The target is the protein required for attachment to host cells from Desulfobulbaceae, possibly a single domain of it.

Target sequence: MNIYLYAVNDTPRVEKLAASIGPIAGAQVIRLGEDFTFDRCHNRGMRNDDIFVLVLDGVAELKRFLNNKELLADFRLVILLADNSQQMAVQAHALMPRFISHLDRDIDEIICVFERMIRFCGRSER

Starting binder sequence: QKAKLNPLNDLSFKFEGDVIVSFVMDPNGKIYVNVFAEIDDEEIDFRFTYDPNTGDVEKEFAGLSEKQQKKVRKLIKKIIPEVLEYIRKQ

The predicted pose of the binder on its target:
């Protein structure tokens, strides 16, 4: 099981998030940047039980993922919004995320969601 | 009266242990809800919409057994008032 973290801007908050998630998974968090393409998803061997984390700064990025929503349907999706607009939140819900939050939320609450998602995946394999 | 979308710090909350509820209200007041729960040692994710103006609930239960659907319907009934209370506090 892998965790993919998409973020165009590598802010200190994004770095802290990646560093906090990695120990939970016992694996590297795979960083994806602005050069990400959906072809790279297939080439990287992404799997159904993988977690895809989207840190979204604006509507243009969100539209890229909305236009490719079927390619994301098999992943466990987490959306973290750097843009606090409610219109952004409403549109992001169309991606059917398991968890959606503002990026500025208490990081311990975000980490708790990852702990739950990762532990459940290990239990399902048994 | 149509509720104003709030710039919430939180778009999600925990409910009854490890149930994660994520929601948003659209400009027409319709509420979209995603639920991540563990039911009978299985991970169940489901979604529903609630229209507070009509009381209508629309559900998507793809891949759920009849037993799971019964539990999900009960959970939806508990979640709706919690979401409404959360919105009211904004």
């Amino acid at each position: 099981m892998n965790i993919y973290l998409y973020a165009v801007n590598d802010t200190p908050r994004v770095e802290k998030l990646a560093a906090s998630i990695g120990p939970i998974a016992g694996a590297q968090v795979i960083r994806l940047g602005e050069d990400f393409t959906f072809d790279r998803c297939h080439n990287r061997g992404m799997r159904n039980d993988d977690i895809f984390v989207l840190v979204l700064d604006g509507v243009a990025e969100l539209k890229r993922f909305l236009n490719n929503k079927e390619l994301l349907a098999d992943f466990r999706l987490v959306i973290l919004l750097a843009d606090n607009s409610q219109q952004m939140a409403v549109q992001a819900h169309a991606l059917m995320p398991r968890f959606i939050s503002h990026l500025d939320r208490d990081i311990d609450e975000i980490i708790c969601v990852f702990e739950r998602m990762i532990r459940f995946c290990g239990r399902s394999e048994r | 009266q149509k509720a104003k979308l709030n710039p919430l710090n939180d778009l999600s909350f925990k409910f009854e242990g490890d149930v994660i509820v994520s929601f948003v209200m659209d400009p027409n007041g319709k509420i979209y809800v995603n639920v991540f729960a563990e039911i009978d040692d299985e991970e169940i994710d489901f979604r529903f919409t609630y229209d507070p103006n009509t009381g209508d609930v629309e559900k998507e239960f793809a891949g759920l057994s009849e037993k799971q659907q019964k539990k999900v319907r009960k959970l939806i009934k508990k979640i709706i008032p919690e979401v409404l209370e959360y919105i009211r506090k904004q």

All structures and outcomes here are computational predictions, and none has been tested experimentally.

## Mutant 1: D18S/N34E/E38D

These replacements lie in the binder's second and third strands. The starting design has no reliable placement on the target, so the old residues have no known partners. Under this variant, interaction with the target is predicted to be disfavoured. The mutant has no clear placement either, which leaves the result unexplained, and the starting design remains the current lead.

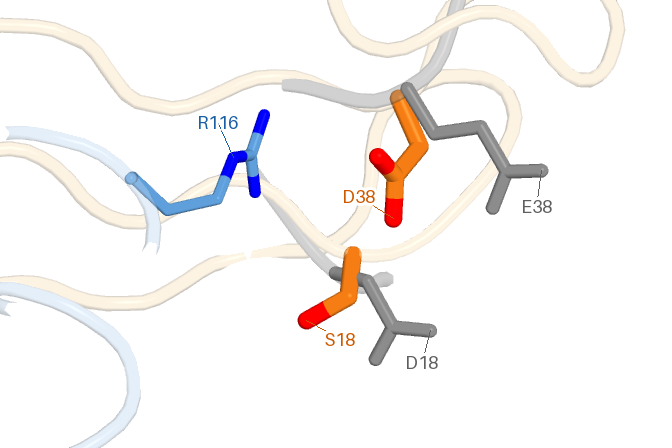
Binder replacements E38D and D18S near target R116, with old side chains in gray, new ones in orange and target residues in blue. Only one of the repeated predictions is pictured each time, with dashes for its possible hydrogen bonds; the text counts only contacts that most of the models share.

## Mutant 2: V24S/R47Y

Binder V24 in strand 2 and R47 in strand 4 also have no assignable contacts. The prediction for V24S/R47Y is a better binder, and it becomes the current lead.

A defined interface appears. Binder S24 sits against target A89 and V90 and hydrogen bonds to target H93 through both backbone and side chain, while binder Y47 rests on target H93 and M96. A small hydroxyl and an aromatic ring plausibly suit a histidine with nonpolar neighbours, though their contributions cannot be separated.

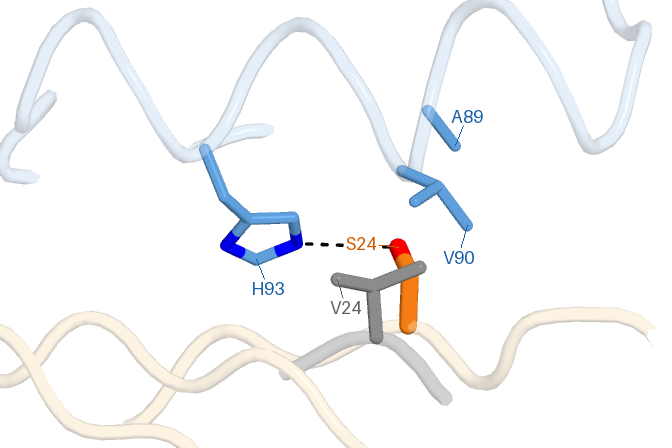
Binder V24S with target A89, V90 and H93.

## Mutant 3: N9M/E38R

In binder strand 1, N9 hydrogen bonds to target S101 and leans on R105. In strand 3, E38 lies against target F120 and forms a salt bridge with R123. With N9M/E38R, predicted affinity rises above the current lead's, and both replacements are carried forward.

Binder M9 has no lasting target contact, R38 stays on target F120, and binder E43 gains a hydrogen bond to the backbone of target C121. The old polar links go, as does packing by binder L11, S12 and I20, so the contacts do not readily explain the gain.

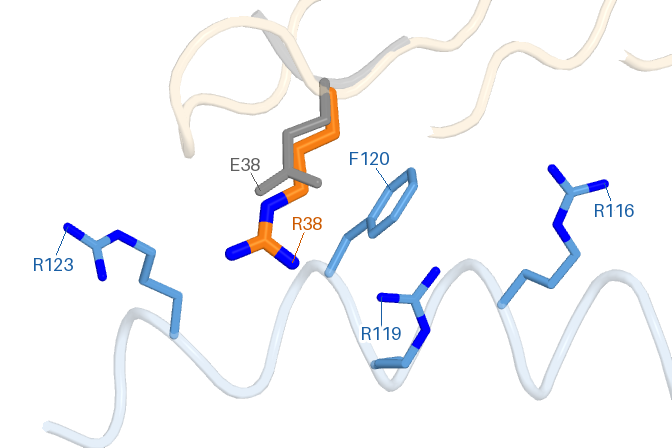
Binder E38R with target R116, R119, F120 and R123.

## Mutant 4: S22M/D26P/Y32P

Binder S22 hydrogen bonds to the backbone of target I100. Binder D26 touches target V90, and binder Y32 covers both V90 and H93. Interaction is predicted to be strongly disfavoured, and the mutant is dropped.

It can no longer be placed reliably. Methionine lacks serine's hydroxyl, and proline has no backbone NH for strand pairing, so both the interface and the binder's sheet may suffer.

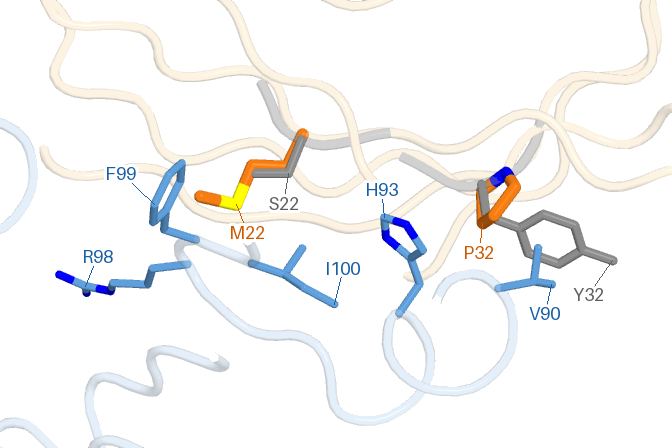
Binder S22M and Y32P, overlaid near target V90, H93, R98, F99 and I100.

## Mutant 5: Y32V/R38L/D45E

Binder Y32 contacts target V90 and H93, binder R38 contacts target F120, and binder D45 in strand 4 packs and pairs its charge with target R98. The result is a much worse predicted binder, and the current lead stands.

No dependable complex emerges. D45E keeps its charge, so losing the ring at 32 or the long basic chain at 38 seems the likelier cause, but neither is tested alone.

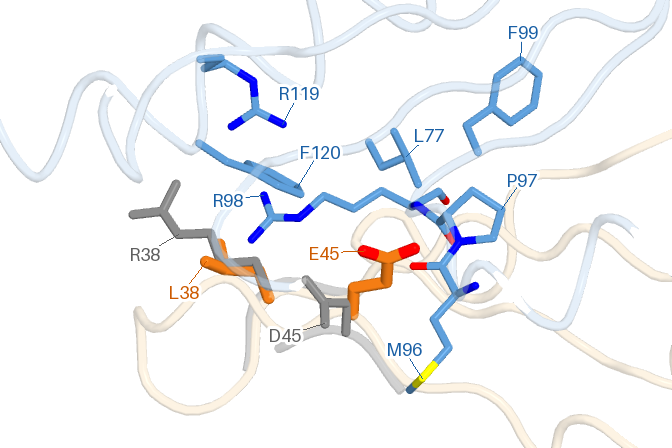
Binder D45E and R38L, overlaid near target M96, P97, R98, F99 and F120.

## Mutant 6: F23L/R38K/E43D

Binder F23 in strand 2 only grazes target H93, and binder R38 lies on target F120. Binder E43 in strand 4 forms salt bridges with target R76 and R98, touches F120 and hydrogen bonds to the C121 backbone. Predicted affinity falls far below the current lead's, and nothing is kept.

Although each replacement is conservative, the binding mode is lost. The shorter aspartate might not reach both arginines, but the other two changes could equally be responsible.

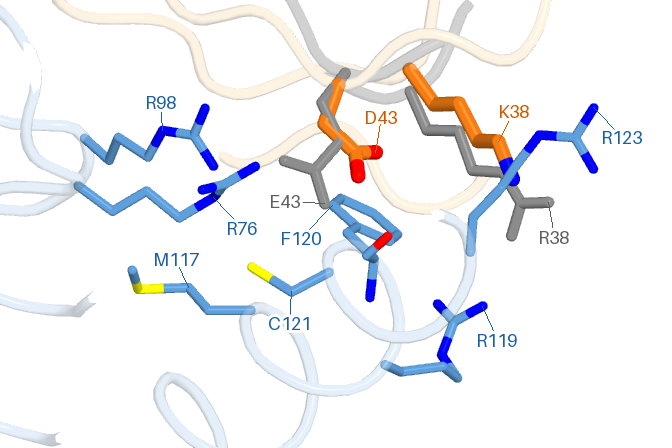
Binder E43D and R38K, overlaid near target R76, R98, F120 and C121.

## Mutant 7: F23L/R38K

This repeats the replacements at binder F23, beside target H93, and binder R38, on target F120, while leaving E43 in place. Interaction is again predicted to be strongly disfavoured, so the current lead is unchanged.

The placement is still uncertain, which shows that E43D is not needed for the loss. Lysine lacks the flat guanidinium that lets arginine lie along a ring, and F23 may support the binder's own fold. Either could matter.

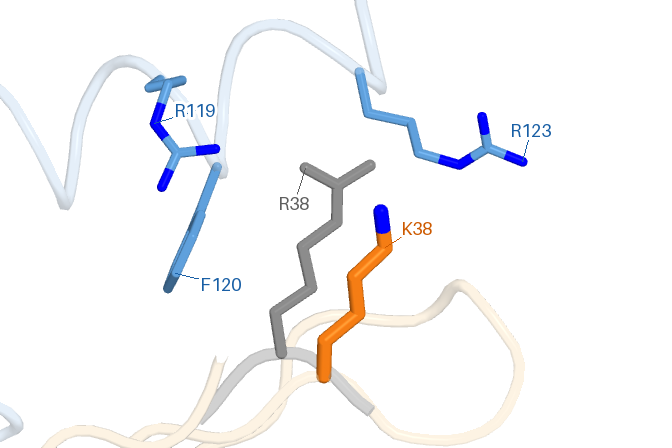
Binder R38K, overlaid near target R119, F120 and R123.

## Mutant 8: P27E/N34S/D45G

Binder P27, in a loop, rests on target Q86. Binder N34 in strand 3 hydrogen bonds to the backbone and side chain of target H93 and packs against H93 and P97. Binder D45 forms a salt bridge with target R98. P27E/N34S/D45G is predicted to be a much better binder and becomes the current lead.

Binder S34 keeps a hydrogen bond to target H93 and the contact with P97, while binder E27 and G45 only brush target Q86 and R98, respectively. Binder I20 regains target V113. Binder S24 loses its packing and backbone bond with target H93, and binder E43 leaves target F120. Smaller residues at 34 and 45 may let the sheet settle more comfortably, though no single replacement can be credited.

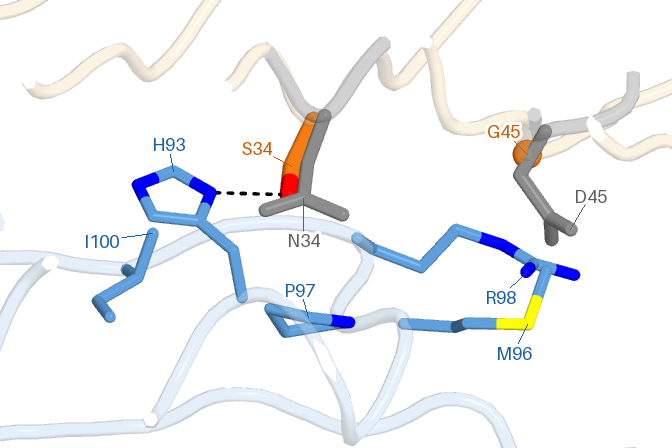
Binder N34S and D45G with target H93, M96, P97, R98 and I100.

## Mutant 9: M9N/D10P

Binder M9 has no persistent partner on the target, whereas its neighbour D10 lies on target F99 and forms a salt bridge with R105. Modelled affinity drops far below the current lead's, and the mutant is discarded.

Binder P10 still touches target F99 but cannot pair with R105, and N9 makes no stable contact. Binder P7 loses target N84 and S85, and binder I20 loses target F99. The missing charge and a proline within strand 1 are plausible causes, but M9N may contribute.

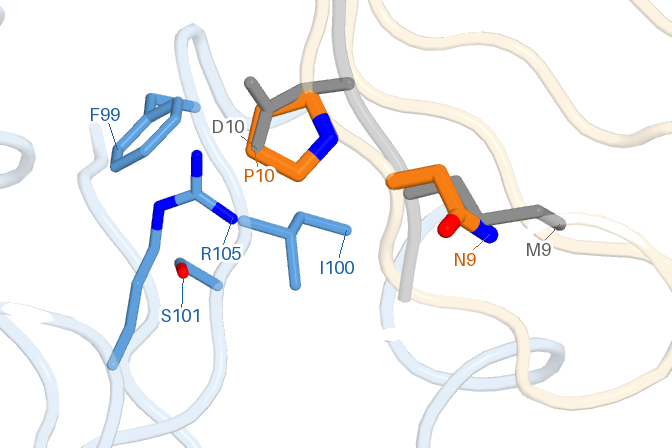
Binder D10P and M9N with target F99, I100, S101 and R105.

## Mutant 10: M9N/L11V

Neither M9 nor L11, both in binder strand 1, is in regular contact with the target. Interaction is predicted to be strongly disfavoured, and neither replacement is kept.

The new residues also stay clear of the target, yet binder P7 loses target N84 and S85, and binder L8 loses target L81. The effect is probably indirect, with the larger nonpolar side chains helping to position the preceding loop.

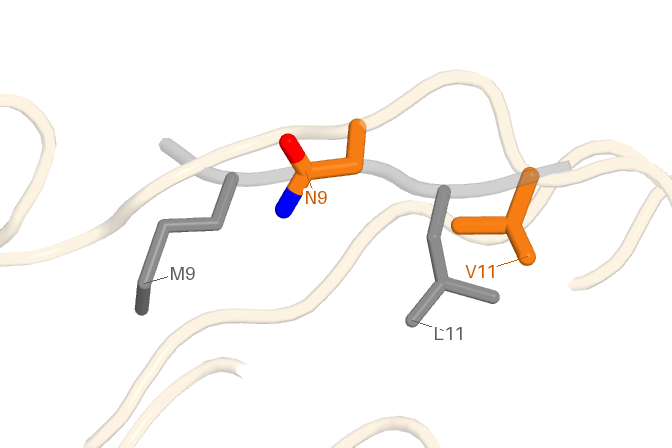
Binder M9N and L11V, with no target residue close enough to be drawn.

## Mutant 11: M9N/E66K

Binder M9 is now replaced together with E66 in the binder's first helix, which likewise has no lasting target contact. The prediction is a far worse binder, and the current lead stays.

Binder N9 just reaches target R105, K66 finds no partner, and binder Y32 gains a backbone hydrogen bond to target H93. However, binder L8 leaves target L81 and A89, and binder D10 leaves target F99. Losses on both sides of position 9 point toward M9N, although the charge reversal at 66 cannot be excluded.

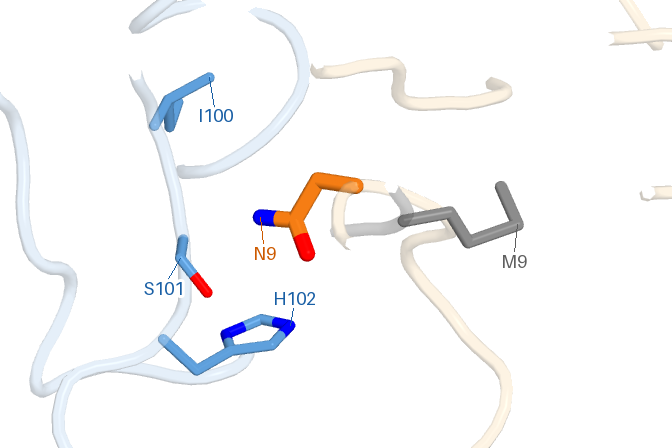
Binder M9N with target I100, S101 and H102.

## Mutant 12: P7D/M9N

Binder P7 sits in a loop against target N84, S85 and Q86, while binder M9 holds no target contact. Predicted affinity decreases relative to the current lead, which is retained.

Binder D7 touches only target Q86, and N9 has no regular partner. Proline's rigid ring may fit this stretch better than a flexible, charged aspartate. The drop is smaller than in the preceding M9N mutants, however, so P7D need not be its cause.

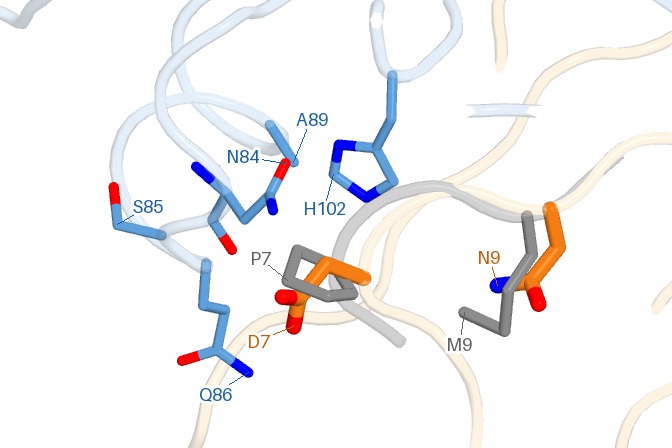
Binder P7D and M9N with target N84, S85, Q86, A89 and H102.

## Mutant 13: I20W/G45Y

Binder I20 in strand 2 nestles among target F99, V113 and R116, and binder G45 is just within reach of target R98. Under this variant, interaction is expected to be strongly disfavoured, and it is set aside.

Binder W20 keeps only target F99, while Y45 packs against target R98. Binder L8 loses target L81 and A89, and binder D10 loses target F99. One or both large rings may prop the sheet away from the target.

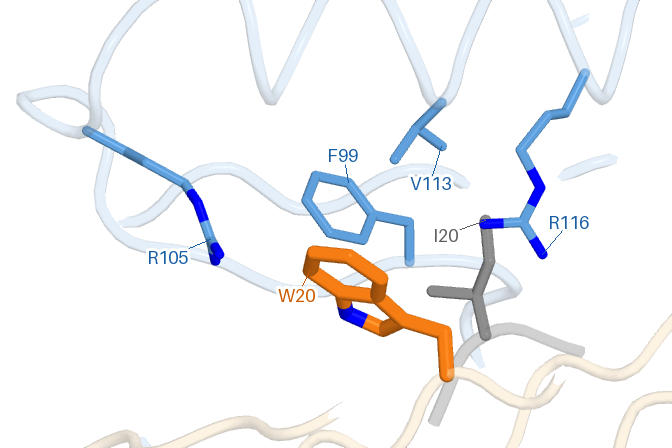
Binder I20W with target F99, R105, V113 and R116.

## Mutant 14: D10E/S34G

Binder D10 contacts target F99 and pairs with R105. Binder S34 hydrogen bonds to target H93 and touches P97. D10E/S34G gives a much worse predicted binder and is not adopted.

The mutant has no trustworthy placement. Glycine removes the hydroxyl and may loosen strand 3, while the longer glutamate may misalign the salt bridge. The two effects are not separated.

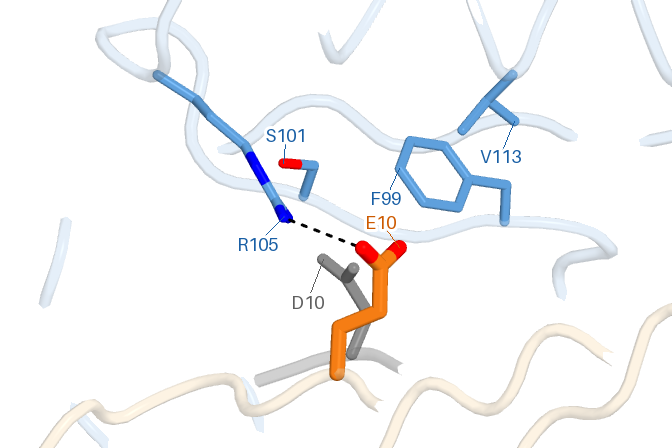
Binder D10E with target F99, S101, R105 and V113.

## Mutant 15: M9N/L11V/F15R

The strand 1 pair is joined by a replacement at F15, in the following binder loop. None of the three old residues consistently touches the target. Predicted affinity is far lower than the current lead's, so the lead holds.

The binder shifts position. Its V11 grazes target I100, while N9 and R15 find no firm partner. As in mutant 10, binder P7 loses target N84 and S85 and binder L8 loses target L81, suggesting the same disturbance of the loop.

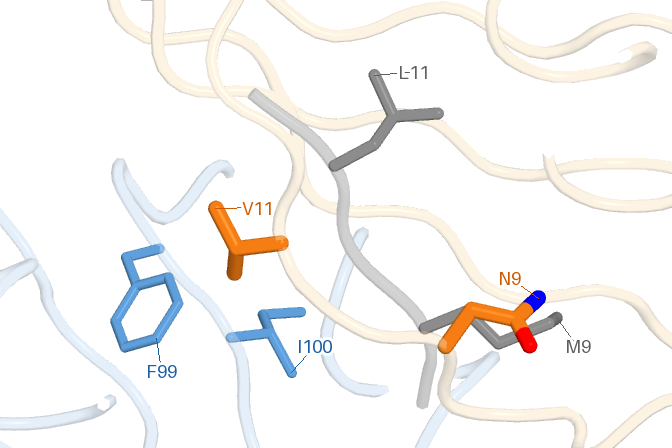
Binder M9N and L11V with target F99 and I100.

## Mutant 16: F23A/E43Y

Binder F23 lightly touches target H93. Binder E43 packs against target R76 and forms salt bridges with R76 and R98. Interaction is predicted to be disfavoured, and the mutant is not kept.

Binder A23 still grazes target H93. Binder Y43 makes a backbone hydrogen bond to target R98 and lies on R116 and F120. Binder F36 gains packing on target V113 and R116, and binder D10 on target R105, but D10 loses F99 and binder L8 loses target L81 and A89. The new packing apparently fails to offset these losses and the two missing salt bridges, though F23A may also play a part.

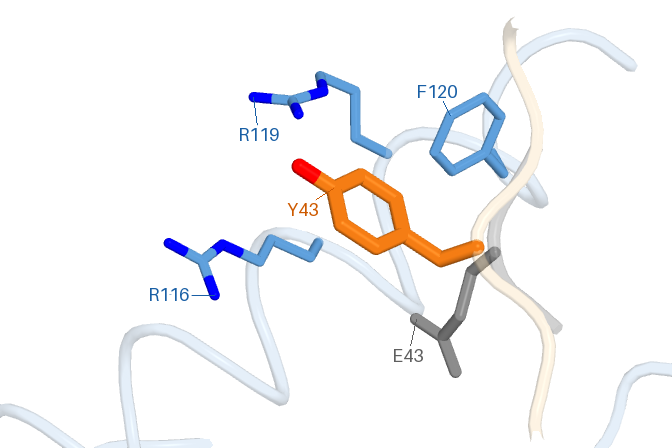
Binder E43Y with target R116, R119 and F120.

## Mutant 17: L8G/I20T

Binder L8 reaches from its loop to target L81, A89, I100, S101 and H102. Binder I20 contacts target F99, V113 and R116. The mutant is modelled as a far worse binder and is dropped.

Binder G8 holds none of leucine's contacts, and T20 trades its packing for a hydrogen bond to target R116. The binder moves, pairing its D18 with target R119 and bringing its E43 onto target F120, while its P7 leaves target N84, S85 and Q86. The new contacts probably cannot replace two nonpolar anchors.

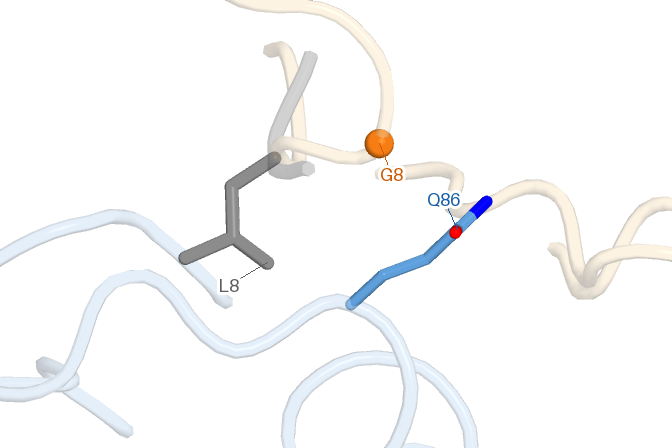
Binder L8G with target Q86.

## Mutant 18: M25Y/Y32S

Binder M25 in strand 2 makes a backbone hydrogen bond to target Q86, and binder Y32 lies across target V90 and H93. Predicted affinity is far below the current lead's, and neither replacement is kept.

No reliable complex forms. Tyrosine at 25 could in principle keep a backbone bond, whereas serine at 32 cannot cover what the ring did. Every mutant that replaces Y32 loses its placement, though always alongside other changes.

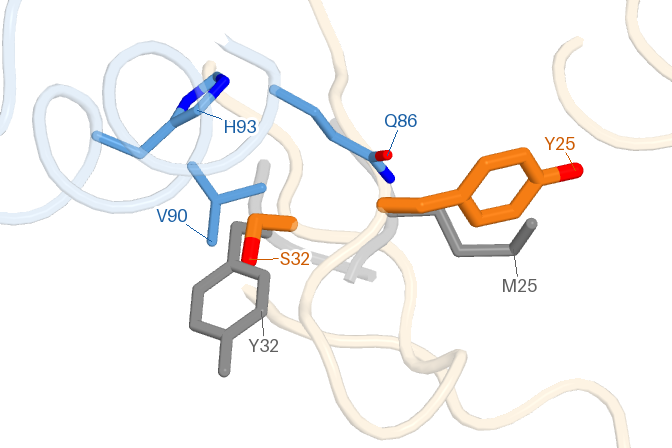
Binder Y32S and M25Y with target Q86, V90 and H93.

## What the predictions favour

The best design overall is mutant 8, which carries N9M/V24S/P27E/N34S/E38R/D45G/R47Y. It has a confidently modelled interface and is predicted to bind far better than the starting design.

Final binder sequence: QKAKLNPLMDLSFKFEGDVIVSFSMDENGKIYVSVFARIDDEEIGFYFTYDPNTGDVEKEFAGLSEKQQKKVRKLIKKIIPEVLEYIRKQ

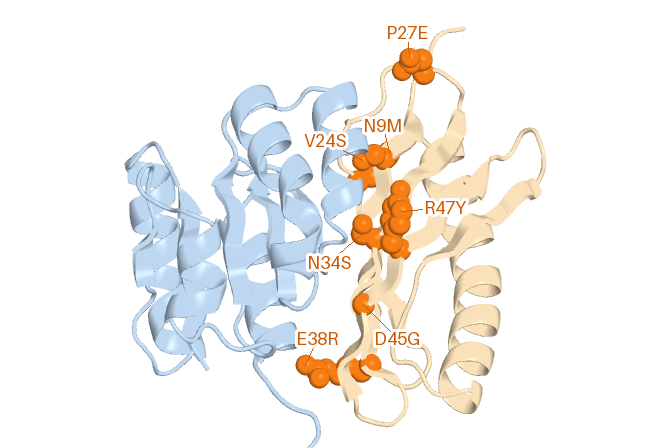
The final complex, with the target in pale blue, the binder in pale orange and side chains that differ from the start as orange spheres.

The predictions favour a binder sheet that surrounds target H93 with small hydroxyls at 24 and 34 and tyrosines at 32 and 47, the rings also covering target V90 and M96. Binder S22 adds a hydrogen bond to the target I100 backbone. Nonpolar anchors complete the fit: binder P7 along target N84 to Q86, L8 against target L81, A89 and I100, a medium-sized I20 between target F99 and V113, and F36 on target R98 and M117.

Acidic binder residues suit the target's arginines, with D10 facing R105, D18 facing R116, and E43 facing R76 and R98. Not every salt bridge is needed, since those made by binder E38 and D45 disappear in favoured mutants. The best design instead has glycine at 45 and arginine at 38, the latter bonding to the target R116 backbone.

Most of these preferences rest on combined replacements. With that caveat, the predictions argue against prolines in the binder's strands, bulky rings at 20 and 45 together, stripping the side chains at 8 or 32, and returning M9 to asparagine, even though that methionine has no lasting contact with the target.